Designing a minibinder for transcription initiation factor IIA subunit 2

The target is rat transcription initiation factor IIA subunit 2: MAYQLYRNTTLGNSLQESLDELIQSQQITPQLALQVLLQFDKAINSALAQRVRNRVNFRGSLNTYRFCDNVWTFVLNDVEFREVTELIKVDKVKIVACDGKNTGSNTTE

The starting minibinder is: QERSSRRMEVDFDFRDGNATLTASIDGDGRRIPVSDKAVVYAYSKKNGEEASLSSLLLLYSLRRRRR

Backbone model:
């Protein structure tokens, strides 16, 4: 159930390169490397859920938004995040979120 | 004015397997119920970084959405 979203981060890429080198030098098997990556997925997801969790508040210029096939998509530009330690600015944020279990949303329309 | 056409403020709460998104567009608070499966992508060109959401606000990945 752990998502693999973090493998393409700088940290995840460094891990994968290290594992590839260990495989090349025959110090570990590819099967062991895979297990390490799966554990990495679980660990990073768990740590974020515990440590960085909470609310994330951000605002930006709304470029587009749409609701299609029970999926909300928002695109914002010039976004500011105020939640963590200080103001963090990014050029673009895209939000993709599945609609809940037909919870009777007041914005389905 | 292009950059101020509409402003949106988002409060994204990802507790306990549920992701709740509250959006306010131009000060009009609008609640958008979000399932426990939501993914937020942040892109930054300024520093060449992908604004790695893994440490800031990434939450859930849609299984069929990306793989």

All structures and binding outcomes here are computed predictions, and none has been measured.

1. How does changing the binder's Phe12 to Glu and Ile25 to Ser look for binding? These residues sit in its first and second strands, with unknown contacts because the starting design, our first reference, cannot be placed reliably on the target. Poor: predicted binding deteriorates. The variant's placement is also uncertain, so contacts offer no explanation, though losing hydrophobic side chains might weaken the fold.

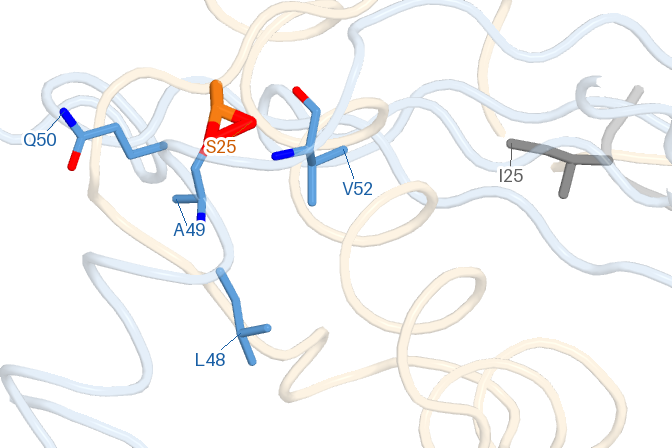
Ile25 to Ser (old side chain gray, new orange) with target Leu48, Ala49 and Val52 (blue), the old binder overlaid on the new pose. These views use one predicted model apiece and draw its polar contacts as dashes; the text goes by what most predictions agree on, which may be fewer bonds.

2. Are Ser61 to Lys and Leu62 to Tyr, in the binder's helix and again without known partners, neutral as far as binding goes? Yes, they are predicted to be about neutral. No dependable binding arrangement emerges, and the reference stays.

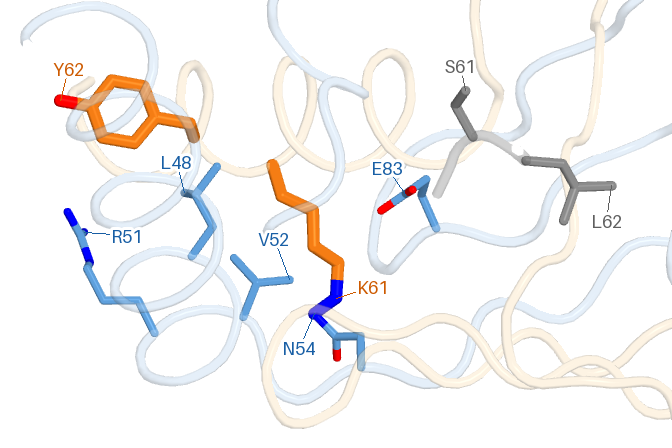
Ser61 to Lys and Leu62 to Tyr with target Leu48, Arg51 and Glu83, the old binder overlaid on the new pose.

3. If only improved binding counts, does a binder with Arg3 to Lys, Asp11 to Glu and Val34 to Asn qualify? Asp11 lies in the first strand and the others in loops. It doesn't; predicted binding is flat. Two changes preserve charge and the third adds polarity, but the binder's position remains unresolved.

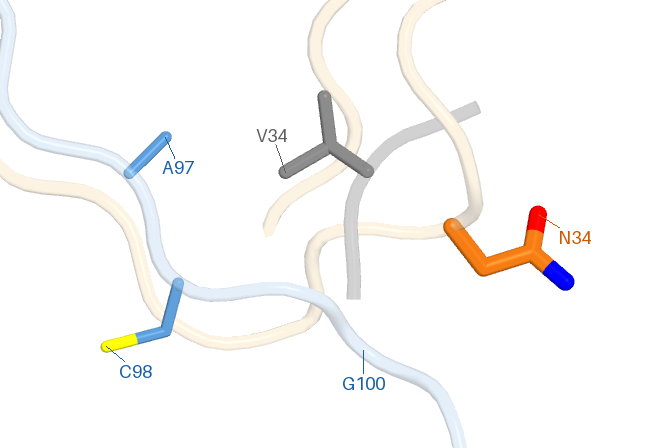
Val34 to Asn with target Ala97, Cys98 and Gly100.

4. How do Asp36 to Ser, in a binder loop, and Ala51 to Glu and Ser52 to Pro, in the fifth strand, look for binding? Promising: predicted binding improves, and this becomes the reference. The binder now has a credible pose. Glu51 rests against target Thr9 and hydrogen-bonds to Thr10, including its backbone, while Pro52 lays its nonpolar ring against target Leu5, Tyr6 and Thr9. Ser36 has no consistent partner, so the other two seem likelier contributors, though none is tested alone.

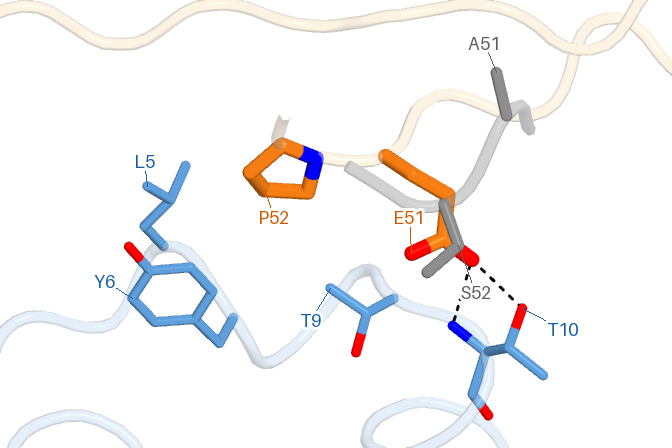
Ser52 to Pro and Ala51 to Glu with target Leu5, Tyr6, Thr9 and Thr10, the old binder overlaid on the new pose.

5. Is it neutral to change Glu51 to Leu and Ser54 to Lys? Glu51 holds target Thr9 and Thr10, and Ser54, in the binder's helix, hydrogen-bonds to target Tyr6. No, the pair is predicted to be detrimental. The pose shifts, Leu51 keeps only the Thr9 contact, and Lys54 lies against target Leu48. Leucine's side chain cannot hydrogen-bond, and the lost bonds at both positions are a plausible cost.

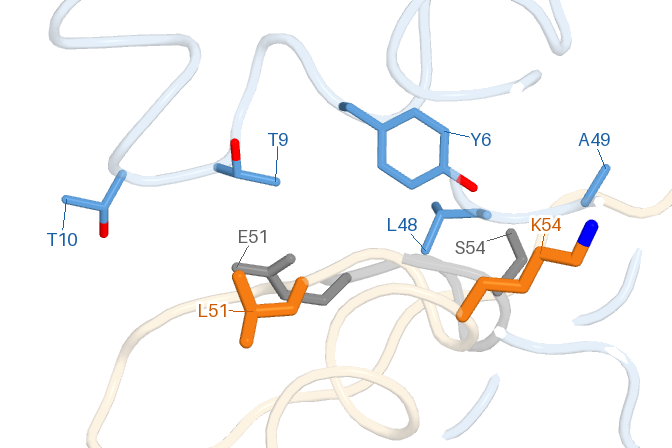
Ser54 to Lys and Glu51 to Leu with target Tyr6, Thr9, Thr10 and Leu48.

6. Would Asp16 to Asn, Ser54 to Ala and Tyr60 to Arg earn a place on a budget reserved for better binders? Loop residue Asp16 grazes target Ala49 and Val52, Ser54 bonds to target Tyr6, and helix residue Tyr60 leans on target Val84 and Glu86. They wouldn't; predicted binding goes down. The binder can no longer be placed reliably. Removing the Ser54 hydroxyl may matter, but the three effects cannot be separated.

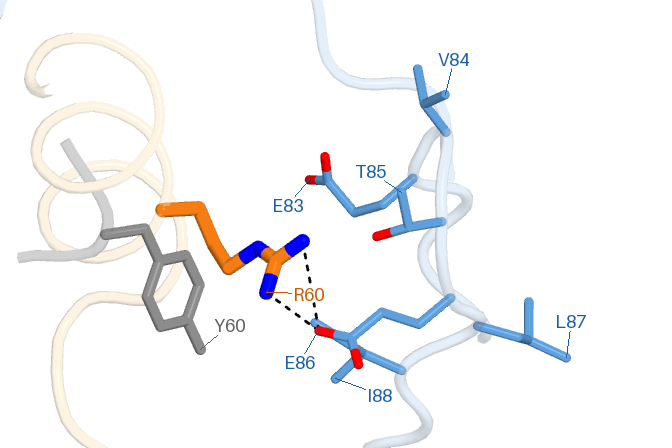
Tyr60 to Arg with target Val84, Glu86 and Leu87.

7. How does Tyr60 to Arg look when paired instead with Ser55 to Ala, at a helix position touching target Tyr6? Unremarkable, with predicted binding about unchanged. Ala55 still meets Tyr6, and Arg60 keeps target Glu86 while losing Val84. The Ser55 hydroxyl appears dispensable, and Arg60 alone seems unlikely to explain trial 6.

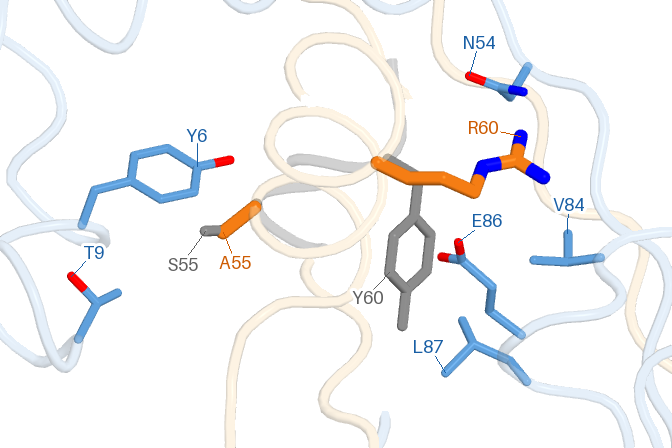
Tyr60 to Arg and Ser55 to Ala with target Tyr6, Val84 and Glu86.

8. Are Asp11 to Glu, Glu51 to Gln and Ser54 to Ala neutral together? The old residues hydrogen-bond to target Asn57, Thr10 and Tyr6, respectively. No, modelled binding suffers. In a shifted pose, Glu11 forms a salt bridge with target Arg55 but approaches the like-charged Glu83. Gln51 has no steady contact, and Ala54 moves against target Thr9 and Thr10, bonding to the latter through its backbone. These contacts apparently fail to replace the original bonds.

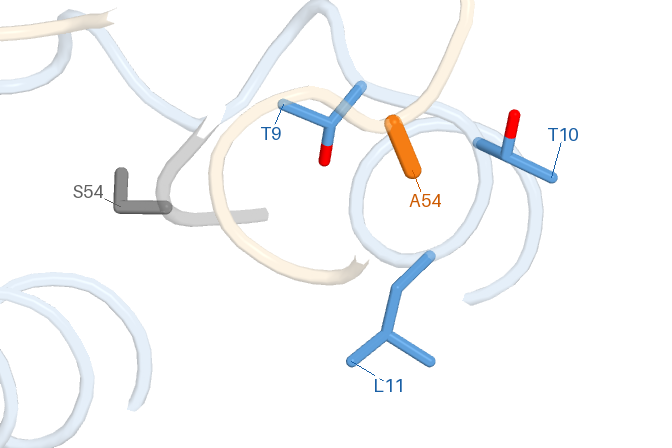
Ser54 to Ala with target Thr9, Thr10 and Leu11, the old binder overlaid on the new pose.

9. Do Ser35 to Thr and Ala42 to Val qualify as an improvement? Loop residue Ser35 hydrogen-bonds to the backbone of target Cys98, and Ala42, in the fourth strand, brushes target Val90, Lys92 and Val93. They don't; computed binding is flat. Thr35 keeps the bond and adds target Gly100 and Thr107, while Val42 settles against Val90. Losses elsewhere, including binder Tyr41 against target Leu5, may offset these gains.

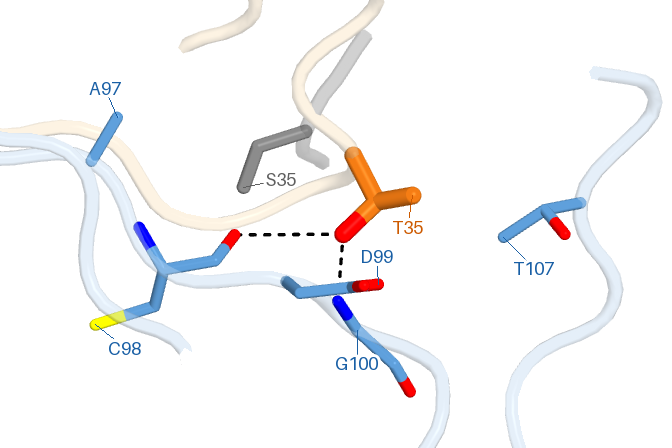
Ser35 to Thr with target Cys98, Gly100 and Thr107.

10. How do Val10 to Ile and Phe12 to Leu look? These first-strand residues pair backbone to backbone with target Phe58 and Val56, respectively, and Val10 also nestles against target Phe58 and Ile95. Unremarkable: predicted binding holds level. The pose shifts but both backbone bonds survive, with Ile10 also reaching target Phe74 and Leu76, and Leu12 touching Phe58. Strand pairing uses main-chain atoms, which may be why similar hydrophobic side chains are tolerated.

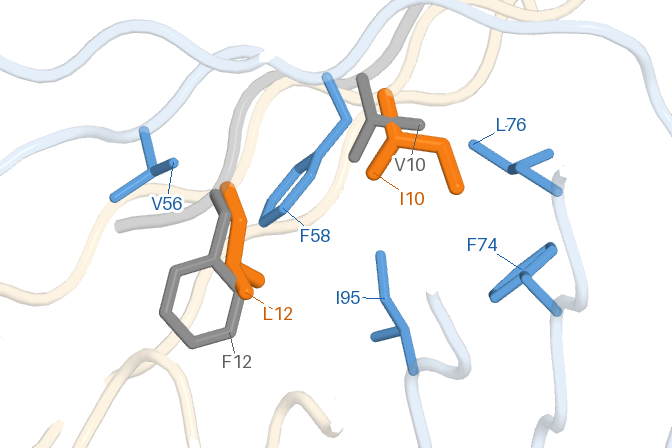
Val10 to Ile and Phe12 to Leu with target Val56, Phe58, Phe74 and Leu76.

11. Is Phe12 to Leu neutral alongside Val39 to Glu? Phe12 pairs with target Val56, while Val39, in the fourth strand, pairs with target Val96 and touches Leu5. Probably not; the prediction leans detrimental. Both backbone bonds persist in a shifted pose, but Glu39 loses Leu5. Since Leu12 is tolerated in trial 10, the likelier problem is a charge beside that nonpolar target residue.

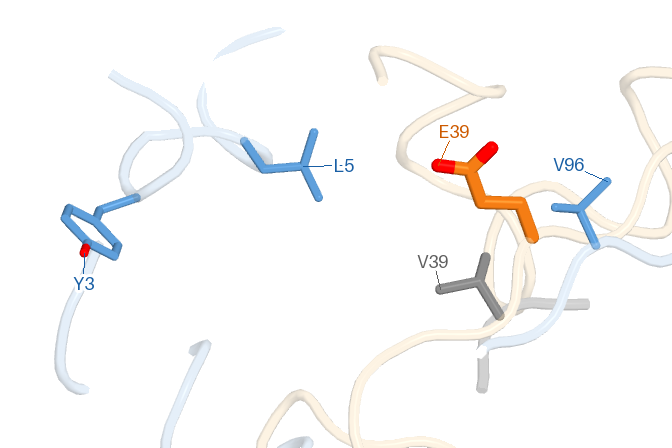
Val39 to Glu with target Tyr3, Leu5 and Val96.

12. With room only for gains, do Ser35 to Ile and Ser55 to Trp make the cut? Ser35 bonds to the backbone of target Cys98, and Ser55 touches only target Tyr6. They do; predicted binding goes up, and both enter the reference. Ile35 trades its hydrogen bond for packing against target Ala97 and Cys98. Trp55 spans target Tyr6, Thr9, Leu11 and Ile44, suggesting that its broad ring fills a largely nonpolar patch beyond serine's reach. Either change could contribute.

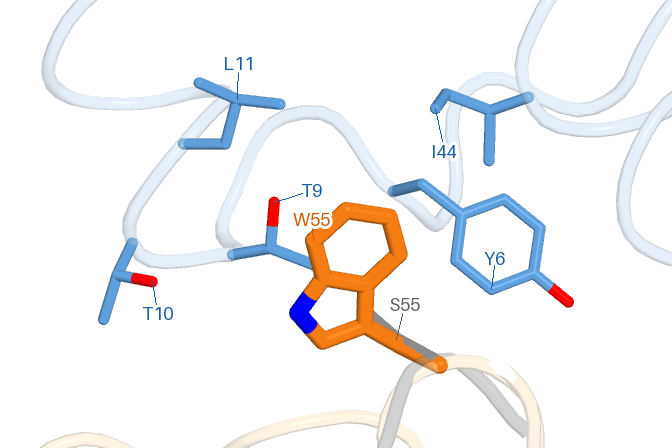
Ser55 to Trp with target Tyr6, Thr9, Leu11 and Ile44.

13. What is the outlook for Tyr43 to Gln and Glu51 to Tyr? Tyr43, in the fourth strand, pairs with and rests on target Lys92, while Glu51 touches target Thr9 and bonds to the Thr10 backbone. Poor: binding is expected to deteriorate. Gln43 keeps both interactions, and Tyr51 still meets Thr9 and bonds to Thr10, though not to its backbone. These modest differences explain little, but binder Phe14 also loses target Leu48, which may matter.

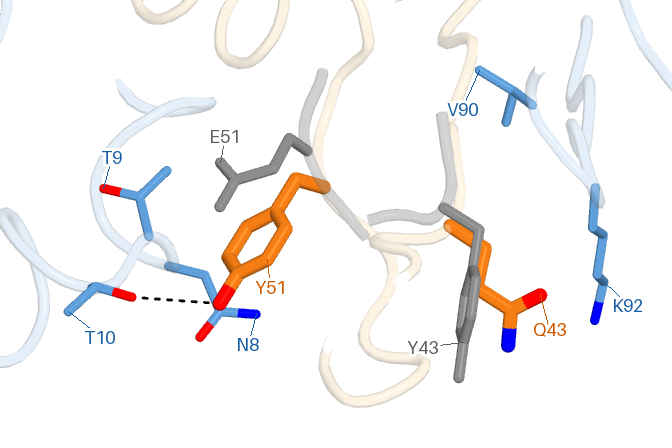
Tyr43 to Gln and Glu51 to Tyr with target Thr9, Thr10 and Lys92.

14. Are Arg7 to Ser and Asn18 to Lys neutral for binding? Arg7, in the first strand, sits near the likewise positive target Arg59, and Asn18, in the second, has no consistent partner. No, they are predicted to be beneficial, and the reference takes both. Ser7 lightly brushes target Gly60, Ser61 and Leu62, while Lys18 remains unengaged. Relief of charge repulsion is a reasonable explanation, although binder Arg65 now approaches target Arg51.

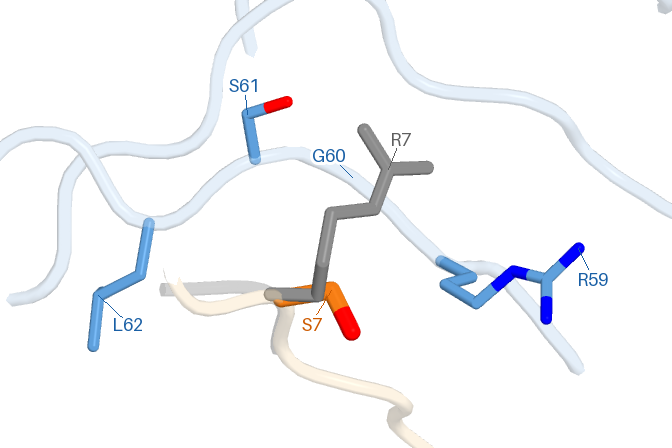
Arg7 to Ser with target Arg59, Gly60, Ser61 and Leu62.

15. Would Phe12 to Leu, Tyr41 to Phe and Trp55 to Ala qualify as an upgrade? Phe12 pairs with target Val56, Tyr41 in the fourth strand pairs with target Lys94 and touches Leu5, and Trp55 covers the patch around target Leu11 and Ile44. They wouldn't; predicted binding falls sharply. Leu12 adds target Phe58, and Phe41 keeps Leu5 but pairs with target Val96 as the pose shifts. Ala55 only skims target Tyr6 and Thr9, making the missing tryptophan ring the leading suspect.

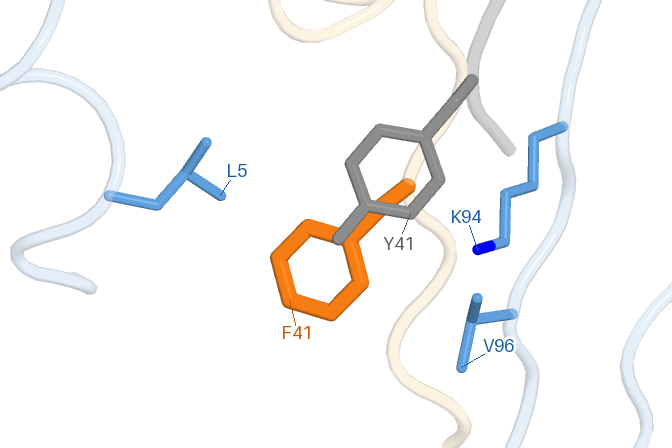
Tyr41 to Phe with target Leu5, Lys94 and Val96, the old binder overlaid on the new pose.

16. How do Ser7 to Thr, Ser36 to Asp and Lys37 to Arg look? Ser7 grazes target Gly60 through Leu62, Ser36 has no steady partner, and Lys37, in the fourth strand, pairs with target Cys98. Poor: modelled binding weakens. Thr7 brushes only Gly60, Asp36 meets target Gly100, and Arg37 adds target Ala2 and Thr103. The cost may lie elsewhere, as binder Asp11, Val40 and Leu58 lose their interactions with target Asn57, Phe58 and Ala47, respectively.

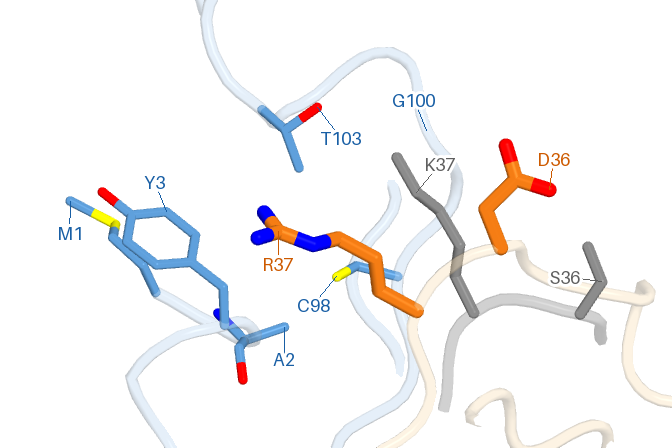
Lys37 to Arg and Ser36 to Asp with target Ala2, Cys98, Gly100 and Thr103.

17. Is changing Phe14 to Gln and Asp16 to Phe neutral? Phe14, in the first strand, lies against target Leu48 and Val52 and pairs with Asn54, while Asp16 just reaches target Ala49 and Val52. No, it is predicted to be severely detrimental. No reliable pose remains. Polar glutamine probably suits that hydrophobic surface poorly, but the bulky new loop residue could also be responsible.

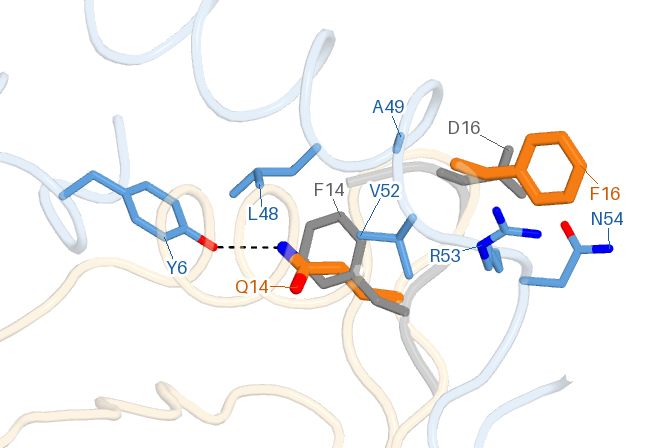
Phe14 to Gln and Asp16 to Phe with target Leu48, Ala49, Val52 and Asn54.

18. If the budget covers only improvements, do Asp16 to Phe and Trp55 to His qualify? Asp16 makes only glancing contact, whereas Trp55 covers target Tyr6, Thr9, Leu11 and Ile44. They don't; predicted binding drops steeply. The binder again has no trustworthy placement. Smaller, more polar histidine may fail to fill the patch, yet Phe16 appears in both this trial and trial 17, so the cause stays open.

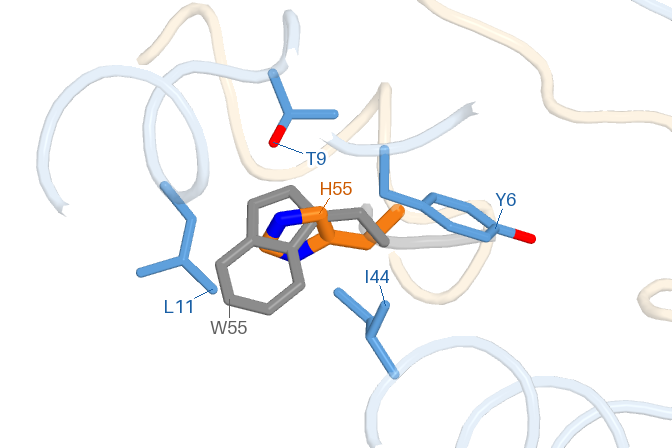
Trp55 to His with target Tyr6, Thr9, Leu11 and Ile44.

The best design is the reference from trial 14, carrying Arg7 to Ser, Asn18 to Lys, Ser35 to Ile, Asp36 to Ser, Ala51 to Glu, Ser52 to Pro and Ser55 to Trp. It is predicted to bind far better than the start, with moderate confidence in its interface.

Its sequence is: QERSSRSMEVDFDFRDGKATLTASIDGDGRRIPVISKAVVYAYSKKNGEEEPLSWLLLLYSLRRRRR

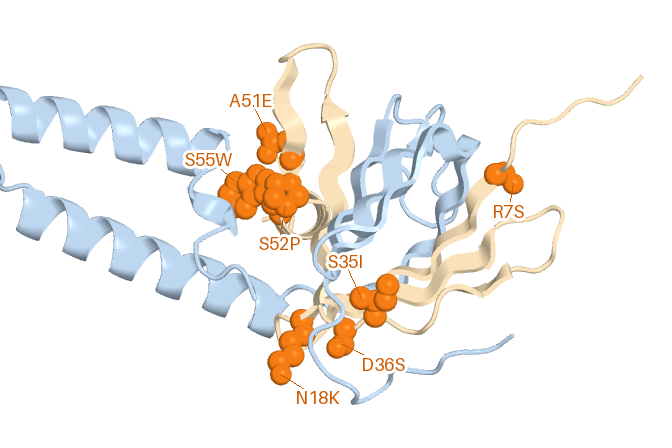
The final complex, with the target pale blue, the binder pale orange and side chains that differ from the start as orange spheres.

The predictions favor a binder that pairs with two target strands. Binder positions 6, 8, 10, 12 and 14 follow the target backbone from Leu62 to Asn54, while positions 37, 39, 41 and 43 follow it from Cys98 to Lys92. Hydrophobic side chains accompany this pairing: binder Val10 and Val40 on target Phe58, binder Phe14 on target Leu48 and Val52, and binder Val39 and Tyr41 on target Leu5. The binder's helix adds Leu57 and Leu58 around target Val52.

Around target Tyr6 and Thr10, the favored binder combines a large aromatic residue at 55, proline at 52, and hydrogen bonds from Glu51 and Ser54. Elsewhere, it has a small, uncharged residue at 7, near target Arg59, and a nonpolar one at 35, against target Ala97.

Because every trial combines changes, these preferences remain inferences. The predictions argue against shrinking binder Trp55, replacing Glu51 or Ser54, making positions 14 or 39 polar, or putting phenylalanine at 16. They also show little reward for extra local contacts when established ones slip elsewhere.